# Replacements in a nanobody designed against a ParE-like toxin domain-containing protein

Target, ParE-like toxin domain-containing protein: MHPRLSVICSAPLSVCTRALAALKCFARGQRNFSRVKPHAYLVIRIGRRWRLLSKNGGQQWRLMTHETYNQEYRK

Starting nanobody (VHH), numbered sequentially: EVQLVESGGGLVQPGGSLRLSCAASGFSFSDSVMSWVRQAPGKGLEWVATIIGNGAFTDYVDSVKGRFTISRDNAKKSLYLQMNSLRAEDTAVYYCAKRSLDGPGFSSRGQGTLVTVSS

Here is the predicted structure of the unmutated complex.
Amino acid sequence: MHPRLSVICSAPLSVCTRALAALKCFARGQRNFSRVKPHAYLVIRIGRRWRLLSKNGGQQWRLMTHETYNQEYRK
Amino acid sequence: EVQLVESGGGLVQPGGSLRLSCAASGFSFSDSVMSWVRQAPGKGLEWVATIIGNGAFTDYVDSVKGRFTISRDNAKKSLYLQMNSLRAEDTAVYYCAKRSLDGPGFSSRGQGTLVTVSS
Repeated sequence: MHPRLSVICSAPLSVCTRALAALKCFARGQRNFSRVKPHAYLVIRIGRRWRLLSKNGGQQWRLMTHETYNQEYRK
Repeated sequence: EVQLVESGGGLVQPGGSLRLSCAASGFSFSDSVMSWVRQAPGKGLEWVATIIGNGAFTDYVDSVKGRFTISRDNAKKSLYLQMNSLRAEDTAVYYCAKRSLDGPGFSSRGQGTLVTVSS
């Protein structure tokens, strides 16, 4: 199975552009993420309404609304 | 214990090519974001390239874009850097590095492999 980076671009173009920029910052070694309990997943905030979530140490990232994120980070 | 062992460096003329390899052990390589960083004589560490996933996302410092290609083989626990069109400013010790998840930068790196680009 190929590990993959996925950005689900159902979001506005401006949000997708900002998400890509954030992933470039992460790739370059910047500490632009938080870790969230209970699973210590990685999270990058994109404004108030959007989140990048990685459940596998930054190898895969999903862009989602804050509402979806509130359900996903516990799973 | 985390071990990263770089190889493939050497002396090469400008315009030449080299392929660097990094053998990894002691951690879950396939679950780790991996990078190449380099240190030119008398300079600090410079980030060169990062690979996320099995190549789904790669990024490079602007000075090497179009000339360097990062890749990985998770089955062999190996990271690679193909370097083409080498220039004198690429002269450096190159390190394989594991992305830190507890702060900025990188949590581990190897001893490095020297690349010298000179006429």

All structures and changes in binding described here are computed predictions, not measurements.

## Trial 1: G105K

Relative to the starting design, G105K is predicted to bind about the same. In CDR3, G105 shares a backbone-to-backbone hydrogen bond with target G29, whereas lysine simply rests against that residue. Nearby, binder L101 trades its hydrogen bond to target R35 for packing against target F33 and L42, while binder V33 and P104 lose contact with target F26 and R31, respectively. The gains and losses appear to cancel, and the starting design remains the current lead.

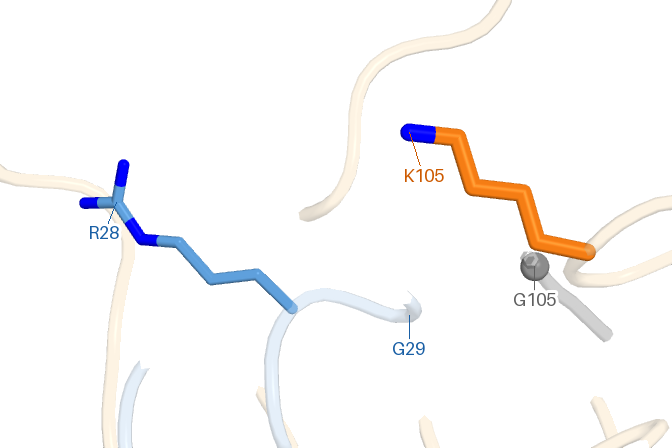
G105K beside target R28 and G29, with the old residue in gray, the new one in orange and target residues in blue. In every panel, a dashed line is a polar contact in that particular model; some don't hold up in repeat predictions, and the text doesn't count them.

## Trial 2: R99W

The R99W variant is predicted to engage the target far less strongly than the current lead does. R99, in CDR3, hydrogen-bonds to the backbone of target F26 and Q30 and lies against F26 and G29, where a helix gives way to a loop. With tryptophan, the nanobody cannot be placed reliably on the target. A rigid indole probably cannot reproduce the reach and multiple hydrogen-bond donors of arginine.

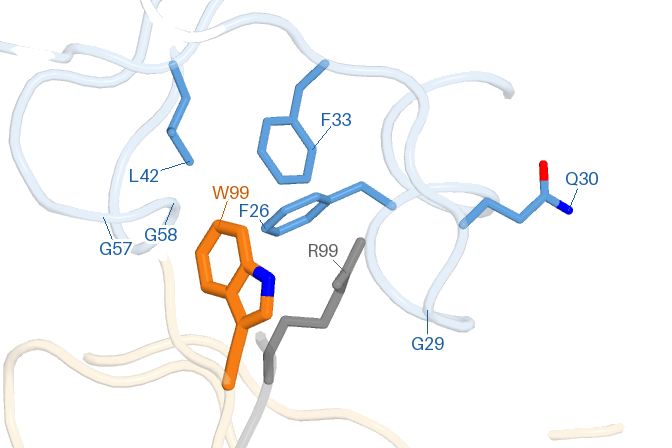
R99W laid onto the earlier design's pose, near target F26, G29, Q30 and F33.

## Trial 3: G53A

In the G53A mutant, predicted binding is greatly diminished. G53 lies in CDR2 and uses its backbone to hydrogen-bond to target Q59. The alanine variant yields no dependable model of the complex, so its contacts are unknown. The site may leave little room for a side chain, or the loop may need a backbone conformation that glycine adopts most easily.

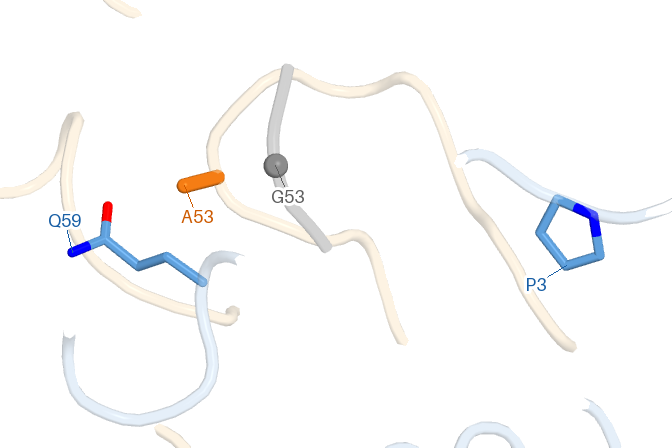
G53A with target P3 and Q59.

## Trial 4: S32T

If S32T is introduced, binding is expected to improve. This CDR1 position makes a backbone hydrogen bond to target Q59 with either residue. The new contacts arise elsewhere: the backbone of binder A56 hydrogen-bonds to target H2, binder F57 packs against the same histidine, and binder F106 meets target G29. The branched threonine may steady the neighboring loops, although its own contacts do not explain the gain. S32T is carried forward into the current lead.

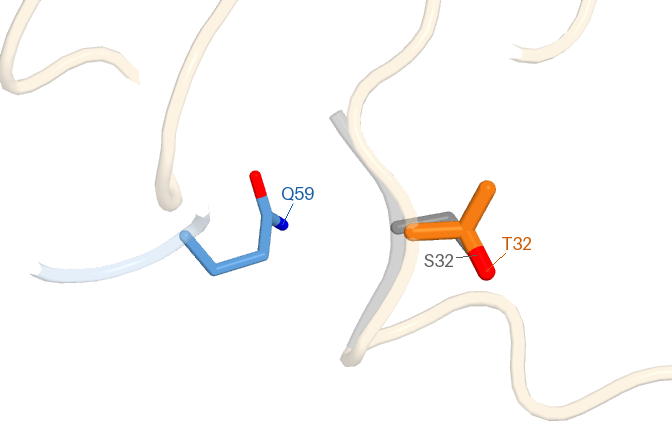
S32T beside target Q59.

## Trial 5: N54D

Following N54D, predicted affinity stays at about the level of the current lead. N54 in CDR2 only grazes target R4. An aspartate could in principle pair with that arginine, but D54 makes no persistent contact with the target, and the hydrogen bond between binder A56 and target H2 disappears. The position seems peripheral, and the replacement is not kept.

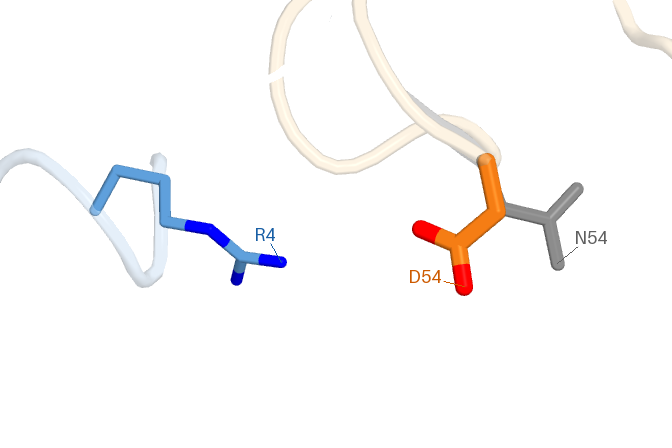
N54D near target R4.

## Trial 6: I52T

The computed affinity conferred by I52T falls far short of that of the current lead. I52 in CDR2 packs against target F26 and Q59, spanning the helix and a separate loop. Threonine keeps the branched shape but is shorter and more polar, and no trustworthy bound arrangement emerges for it. Loss of nonpolar surface against the target's phenylalanine ring is a plausible cause.

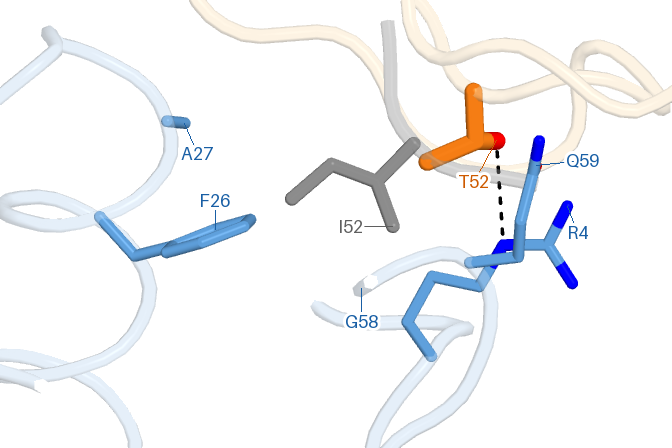
I52T among target F26, A27, G58 and Q59.

## Trial 7: T32A

Relative to the current lead, T32A is predicted to bind worse. Alanine preserves the backbone hydrogen bond to target Q59, but the contacts that arrived with threonine are lost: binder A56 and F57 with target H2, and binder F106 with target G29. The A56 backbone bonds to target R4 instead. This reversal supports an indirect role for threonine in positioning the binding loops, and T32 stays.

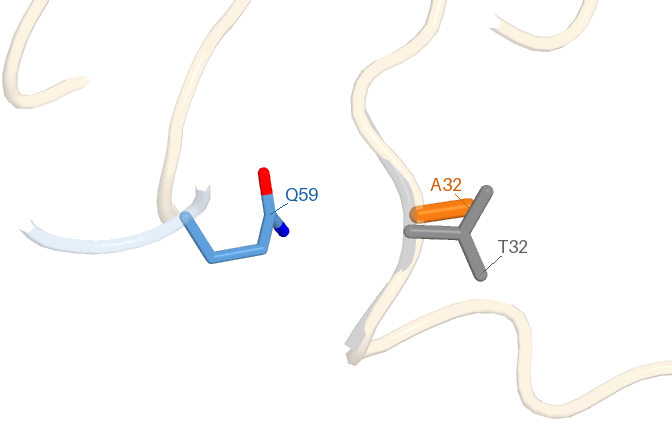
T32A beside target Q59.

## Trial 8: R99H

The R99H variant is expected to engage the target much more weakly than the current lead. Where arginine reaches the backbone of target F26 and Q30, histidine leaves the binding mode undetermined. It can donate a hydrogen bond, but it is shorter and mostly uncharged at neutral pH, so it is probably a poor partner for the carbonyl groups at the end of the target helix.

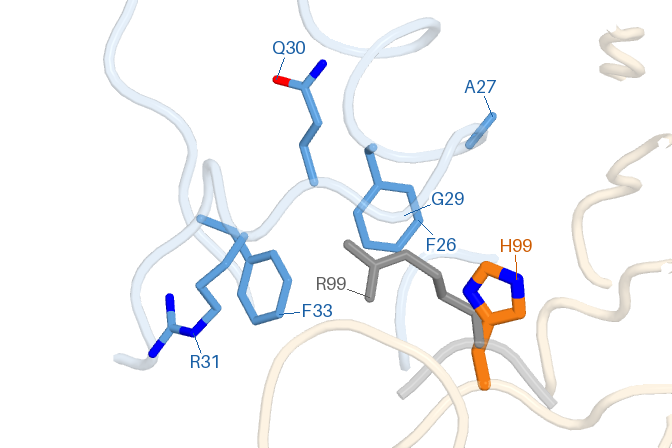
R99H laid onto the earlier design's pose, near target F26, A27, G29 and Q30.

## Trial 9: G53S

In the G53S mutant, modelled binding is sharply diminished. Serine keeps the original backbone hydrogen bond to target Q59 and also bonds to the Q59 backbone through both its main chain and its hydroxyl. Binder A56, however, loses its hydrogen bond to target H2 and its packing against target R4. Accommodating a side chain may strain or shift CDR2 at a cost that the added hydrogen bonds do not repay.

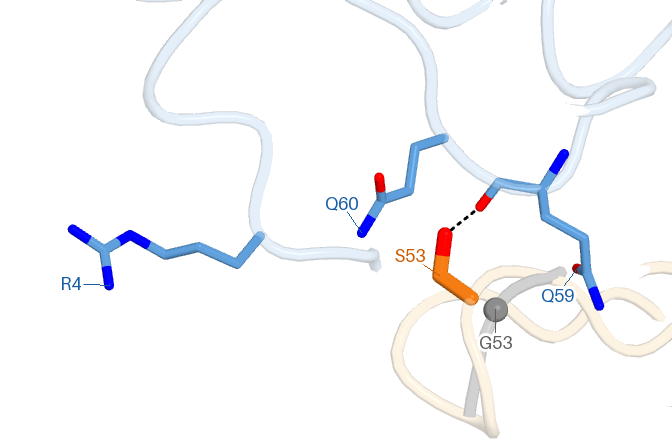
G53S with target R4, Q59 and Q60.

## Trial 10: G53Q

If G53Q is introduced, the prediction is a severe impairment of binding. The glycine backbone sits within hydrogen-bonding distance of target Q59, whereas the glutamine variant has no well-defined placement on the target. Glutamine's flexibility and polar amide apparently do not compensate for its bulk or for the loss of glycine's backbone freedom.

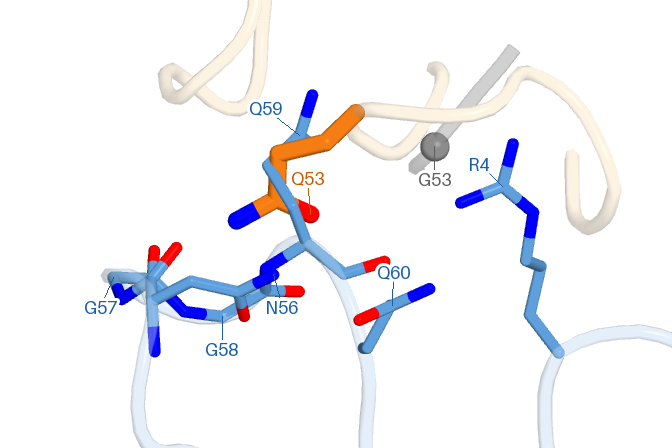
G53Q laid onto the earlier design's pose, near target R4, G58, Q59 and Q60.

## Trial 11: F57S

Following F57S, predicted affinity drops steeply from that of the current lead. F57 in CDR2 lies against L20, L23 and K24 on the target helix and also touches target H2. No reliable complex is obtained with serine. The leucines and the aliphatic stem of the lysine offer a nonpolar surface that suits a phenyl ring, and a small polar residue would likely leave it uncovered.

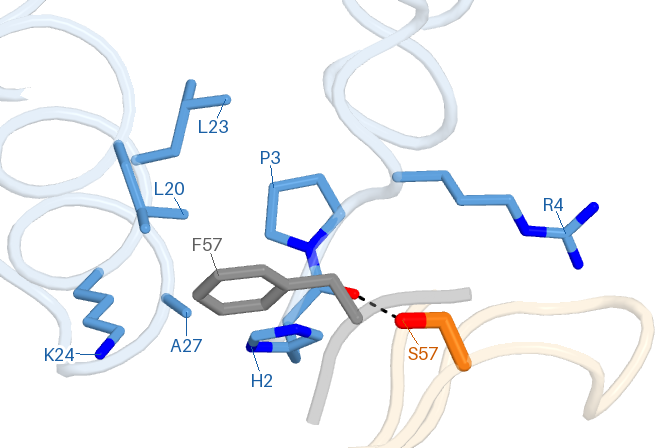
F57S facing target H2, L20, L23 and K24.

## Trial 12: T50S

The predicted affinity conferred by T50S trails that of the current lead by a wide margin. T50 in CDR2 both hydrogen-bonds to the backbone of target A27 and packs against that residue. Serine retains a hydroxyl, yet the variant cannot be positioned with any certainty. The threonine methyl group may supply close packing while holding the hydroxyl in a useful orientation.

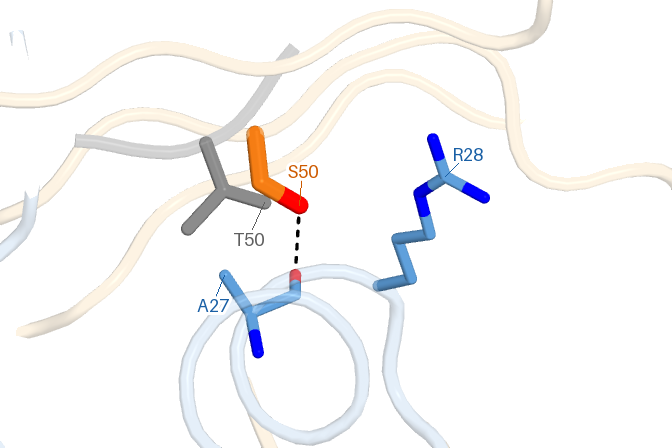
T50S beside target A27 and R28.

## Trial 13: A56W

Relative to the current lead, A56W is predicted to bind better. In CDR2, alanine packs only against target R4 and makes a backbone hydrogen bond to target H2. Tryptophan gives up that bond but keeps the R4 contact, extends to target L5, L23 and W61, and hydrogen-bonds to the backbone of target Q59. The indole appears to fill a largely nonpolar site beyond the reach of alanine, with a partner for its ring NH as well. A56W joins S32T in the current lead.

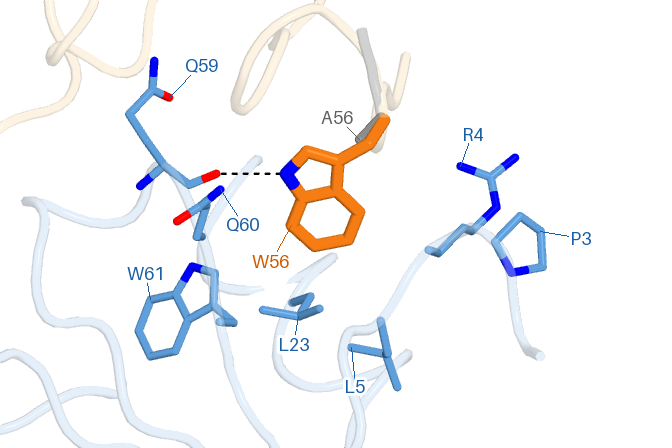
A56W among target R4, L5, L23, Q59 and W61.

## Trial 14: S30T

The S30T variant is predicted to engage the target about as strongly as the current lead. This CDR1 residue hydrogen-bonds to target Q59 through its backbone, which threonine does too, and the added methyl finds no partner. A close approach between the positive charges of binder K65 and target R28 disappears without evident benefit. The replacement is not carried forward.

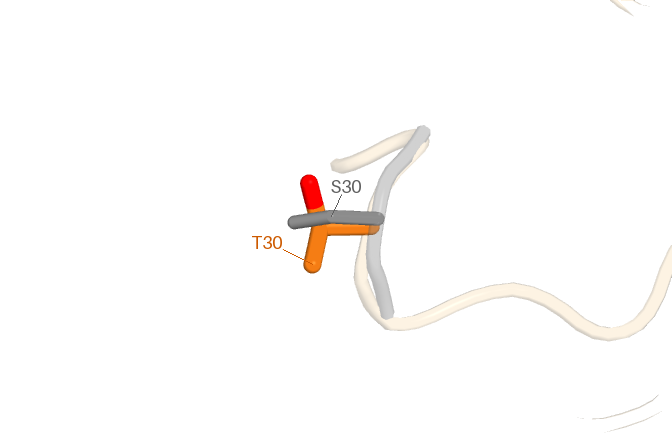
S30T, with no target residue close enough to be drawn.

## Trial 15: F57W

In the F57W mutant, computed binding is greatly diminished. Tryptophan still contacts target L23 and K24 and reaches target H2, but loses the phenylalanine's contact with L20. Binder W56 also separates from target L23, and framework W47 loses both its hydrogen bond and its packing with target A27. The larger ring seems to disturb how its neighbors sit on the helix. Together with F57S, this suggests that the site selects for size and shape as well as nonpolar character.

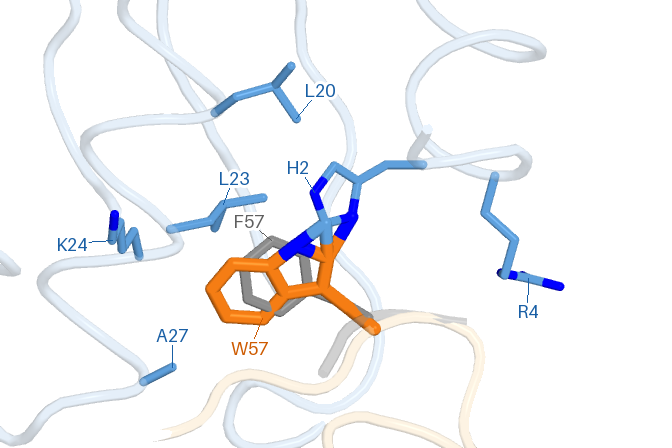
F57W with target H2, L20, L23, K24 and A27.

## Trial 16: R99S

If R99S is introduced, binding is expected to be strongly impaired. The arginine's contacts with target F26, G29 and Q30 vanish, and the nanobody settles into a different pose, in which S99 hydrogen-bonds to the backbone of target Q59. Serine is presumably too short to reach the original partners, and the rearrangement suggests that R99 helps to orient the whole binder.

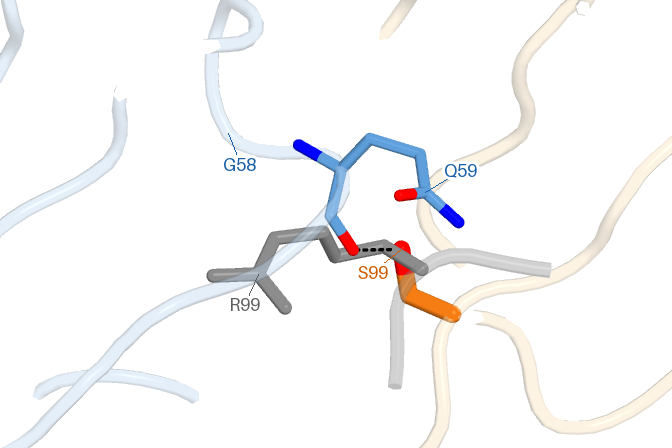
R99S near target G58 and Q59, with the old binder laid onto the new pose.

## Trial 17: G53N

Following G53N, modelled affinity falls well below that of the current lead. Asparagine retains the backbone hydrogen bond to target Q59, but binder W56 loses its own bond to the Q59 backbone. That loss alone hardly explains so large an effect. As with serine, the penalty may lie in crowding or in the conformation of CDR2.

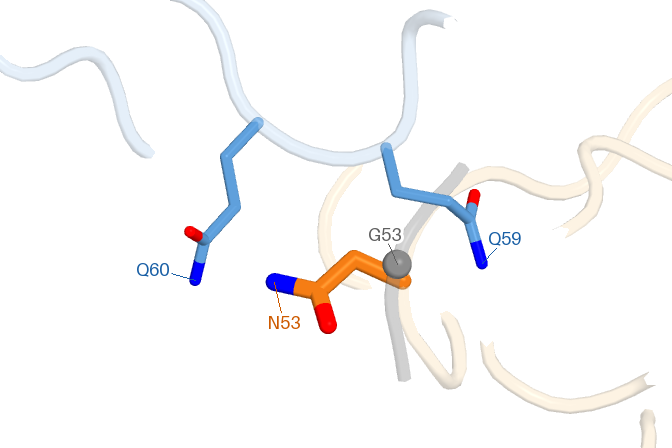
G53N beside target Q59 and Q60.

## Trial 18: R99Y

The affinity conferred by R99Y is predicted to lag far behind that of the current lead. No credible bound structure is found for tyrosine, whose single hydroxyl is unlikely to replace the arginine's bonds to both target F26 and Q30. All the replacements at this position point to a need for a long, flexible side chain ending in positively charged hydrogen-bond donors.

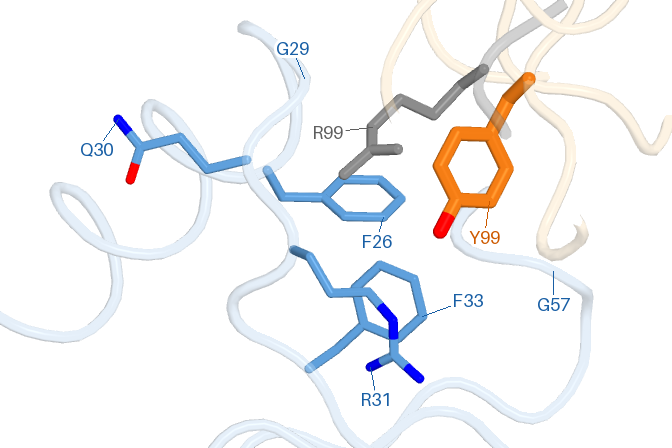
R99Y laid onto the earlier design's pose, near target F26, G29, Q30 and F33.

## Trial 19: G53H

Relative to the current lead, G53H is predicted to bind far worse. Histidine introduces a ring where the binder's backbone meets target Q59, and the resulting complex is too uncertain to interpret. Small, large, polar and nonpolar replacements all fare poorly here, which suggests that the absence of a side chain is what matters. G53 is retained.

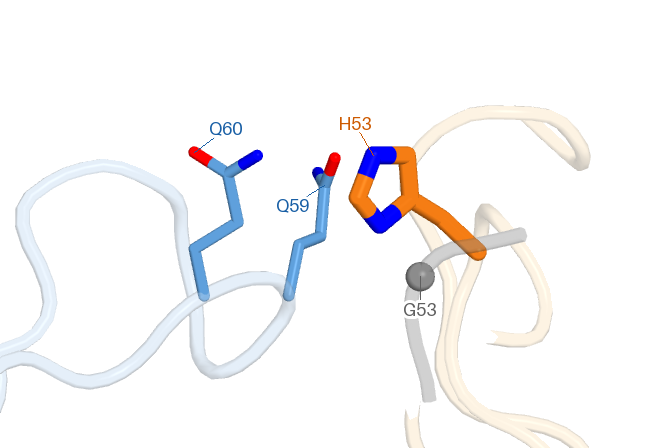
G53H beside target Q59 and Q60.

## Final design: S32T/A56W

The best design overall carries S32T/A56W. It is predicted to bind far better than the starting nanobody, with moderate confidence in the modelled interface.

Final sequence: EVQLVESGGGLVQPGGSLRLSCAASGFSFSDTVMSWVRQAPGKGLEWVATIIGNGWFTDYVDSVKGRFTISRDNAKKSLYLQMNSLRAEDTAVYYCAKRSLDGPGFSSRGQGTLVTVSS

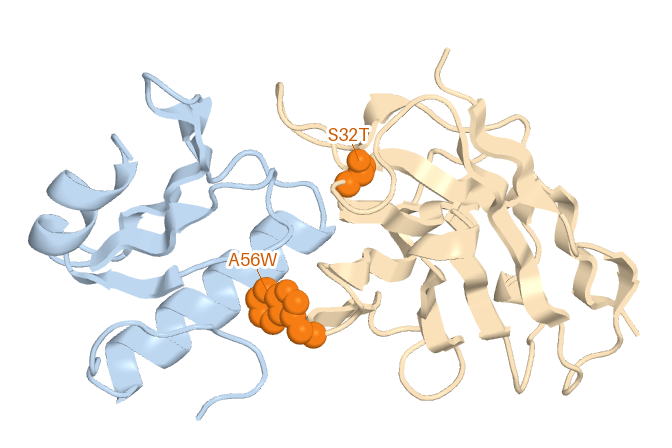
The final complex, with the target in pale blue, the binder in pale orange and the side chains changed by S32T/A56W as orange spheres.

## What the predictions favor against this target

The predictions favor closely fitted nonpolar side chains in CDR2. Binder W56 reaches target L5, L23 and W61, binder F57 covers target L20, L23 and K24, and binder I52 lies against target F26. Threonine is preferred to serine at binder position 50, where it joins framework W47 in hydrogen-bonding to the backbone of target A27.

The favored polar contacts rely heavily on backbone atoms. Binder position 99 calls for arginine to engage the backbone of target F26 and Q30, while target Q59 is held by the backbones of binder residues 30, 32 and 53. Of the residues tried, position 53 needs glycine, position 32 does best with threonine, and position 30 accepts serine or threonine. Salt bridges from binder D59 to target R28 and from binder D102 to target R35 are also modelled, but no trial tests them.

The predictions argue against adding a side chain at binder position 53, replacing R99, shortening T50 or I52, reducing T32 to alanine, and making F57 either small and polar or bulkier. N54D and G105K add charge without predicted gain. Added bulk is favored most clearly at position 56, where it reaches nonpolar target surface while leaving the main neighboring contacts in place.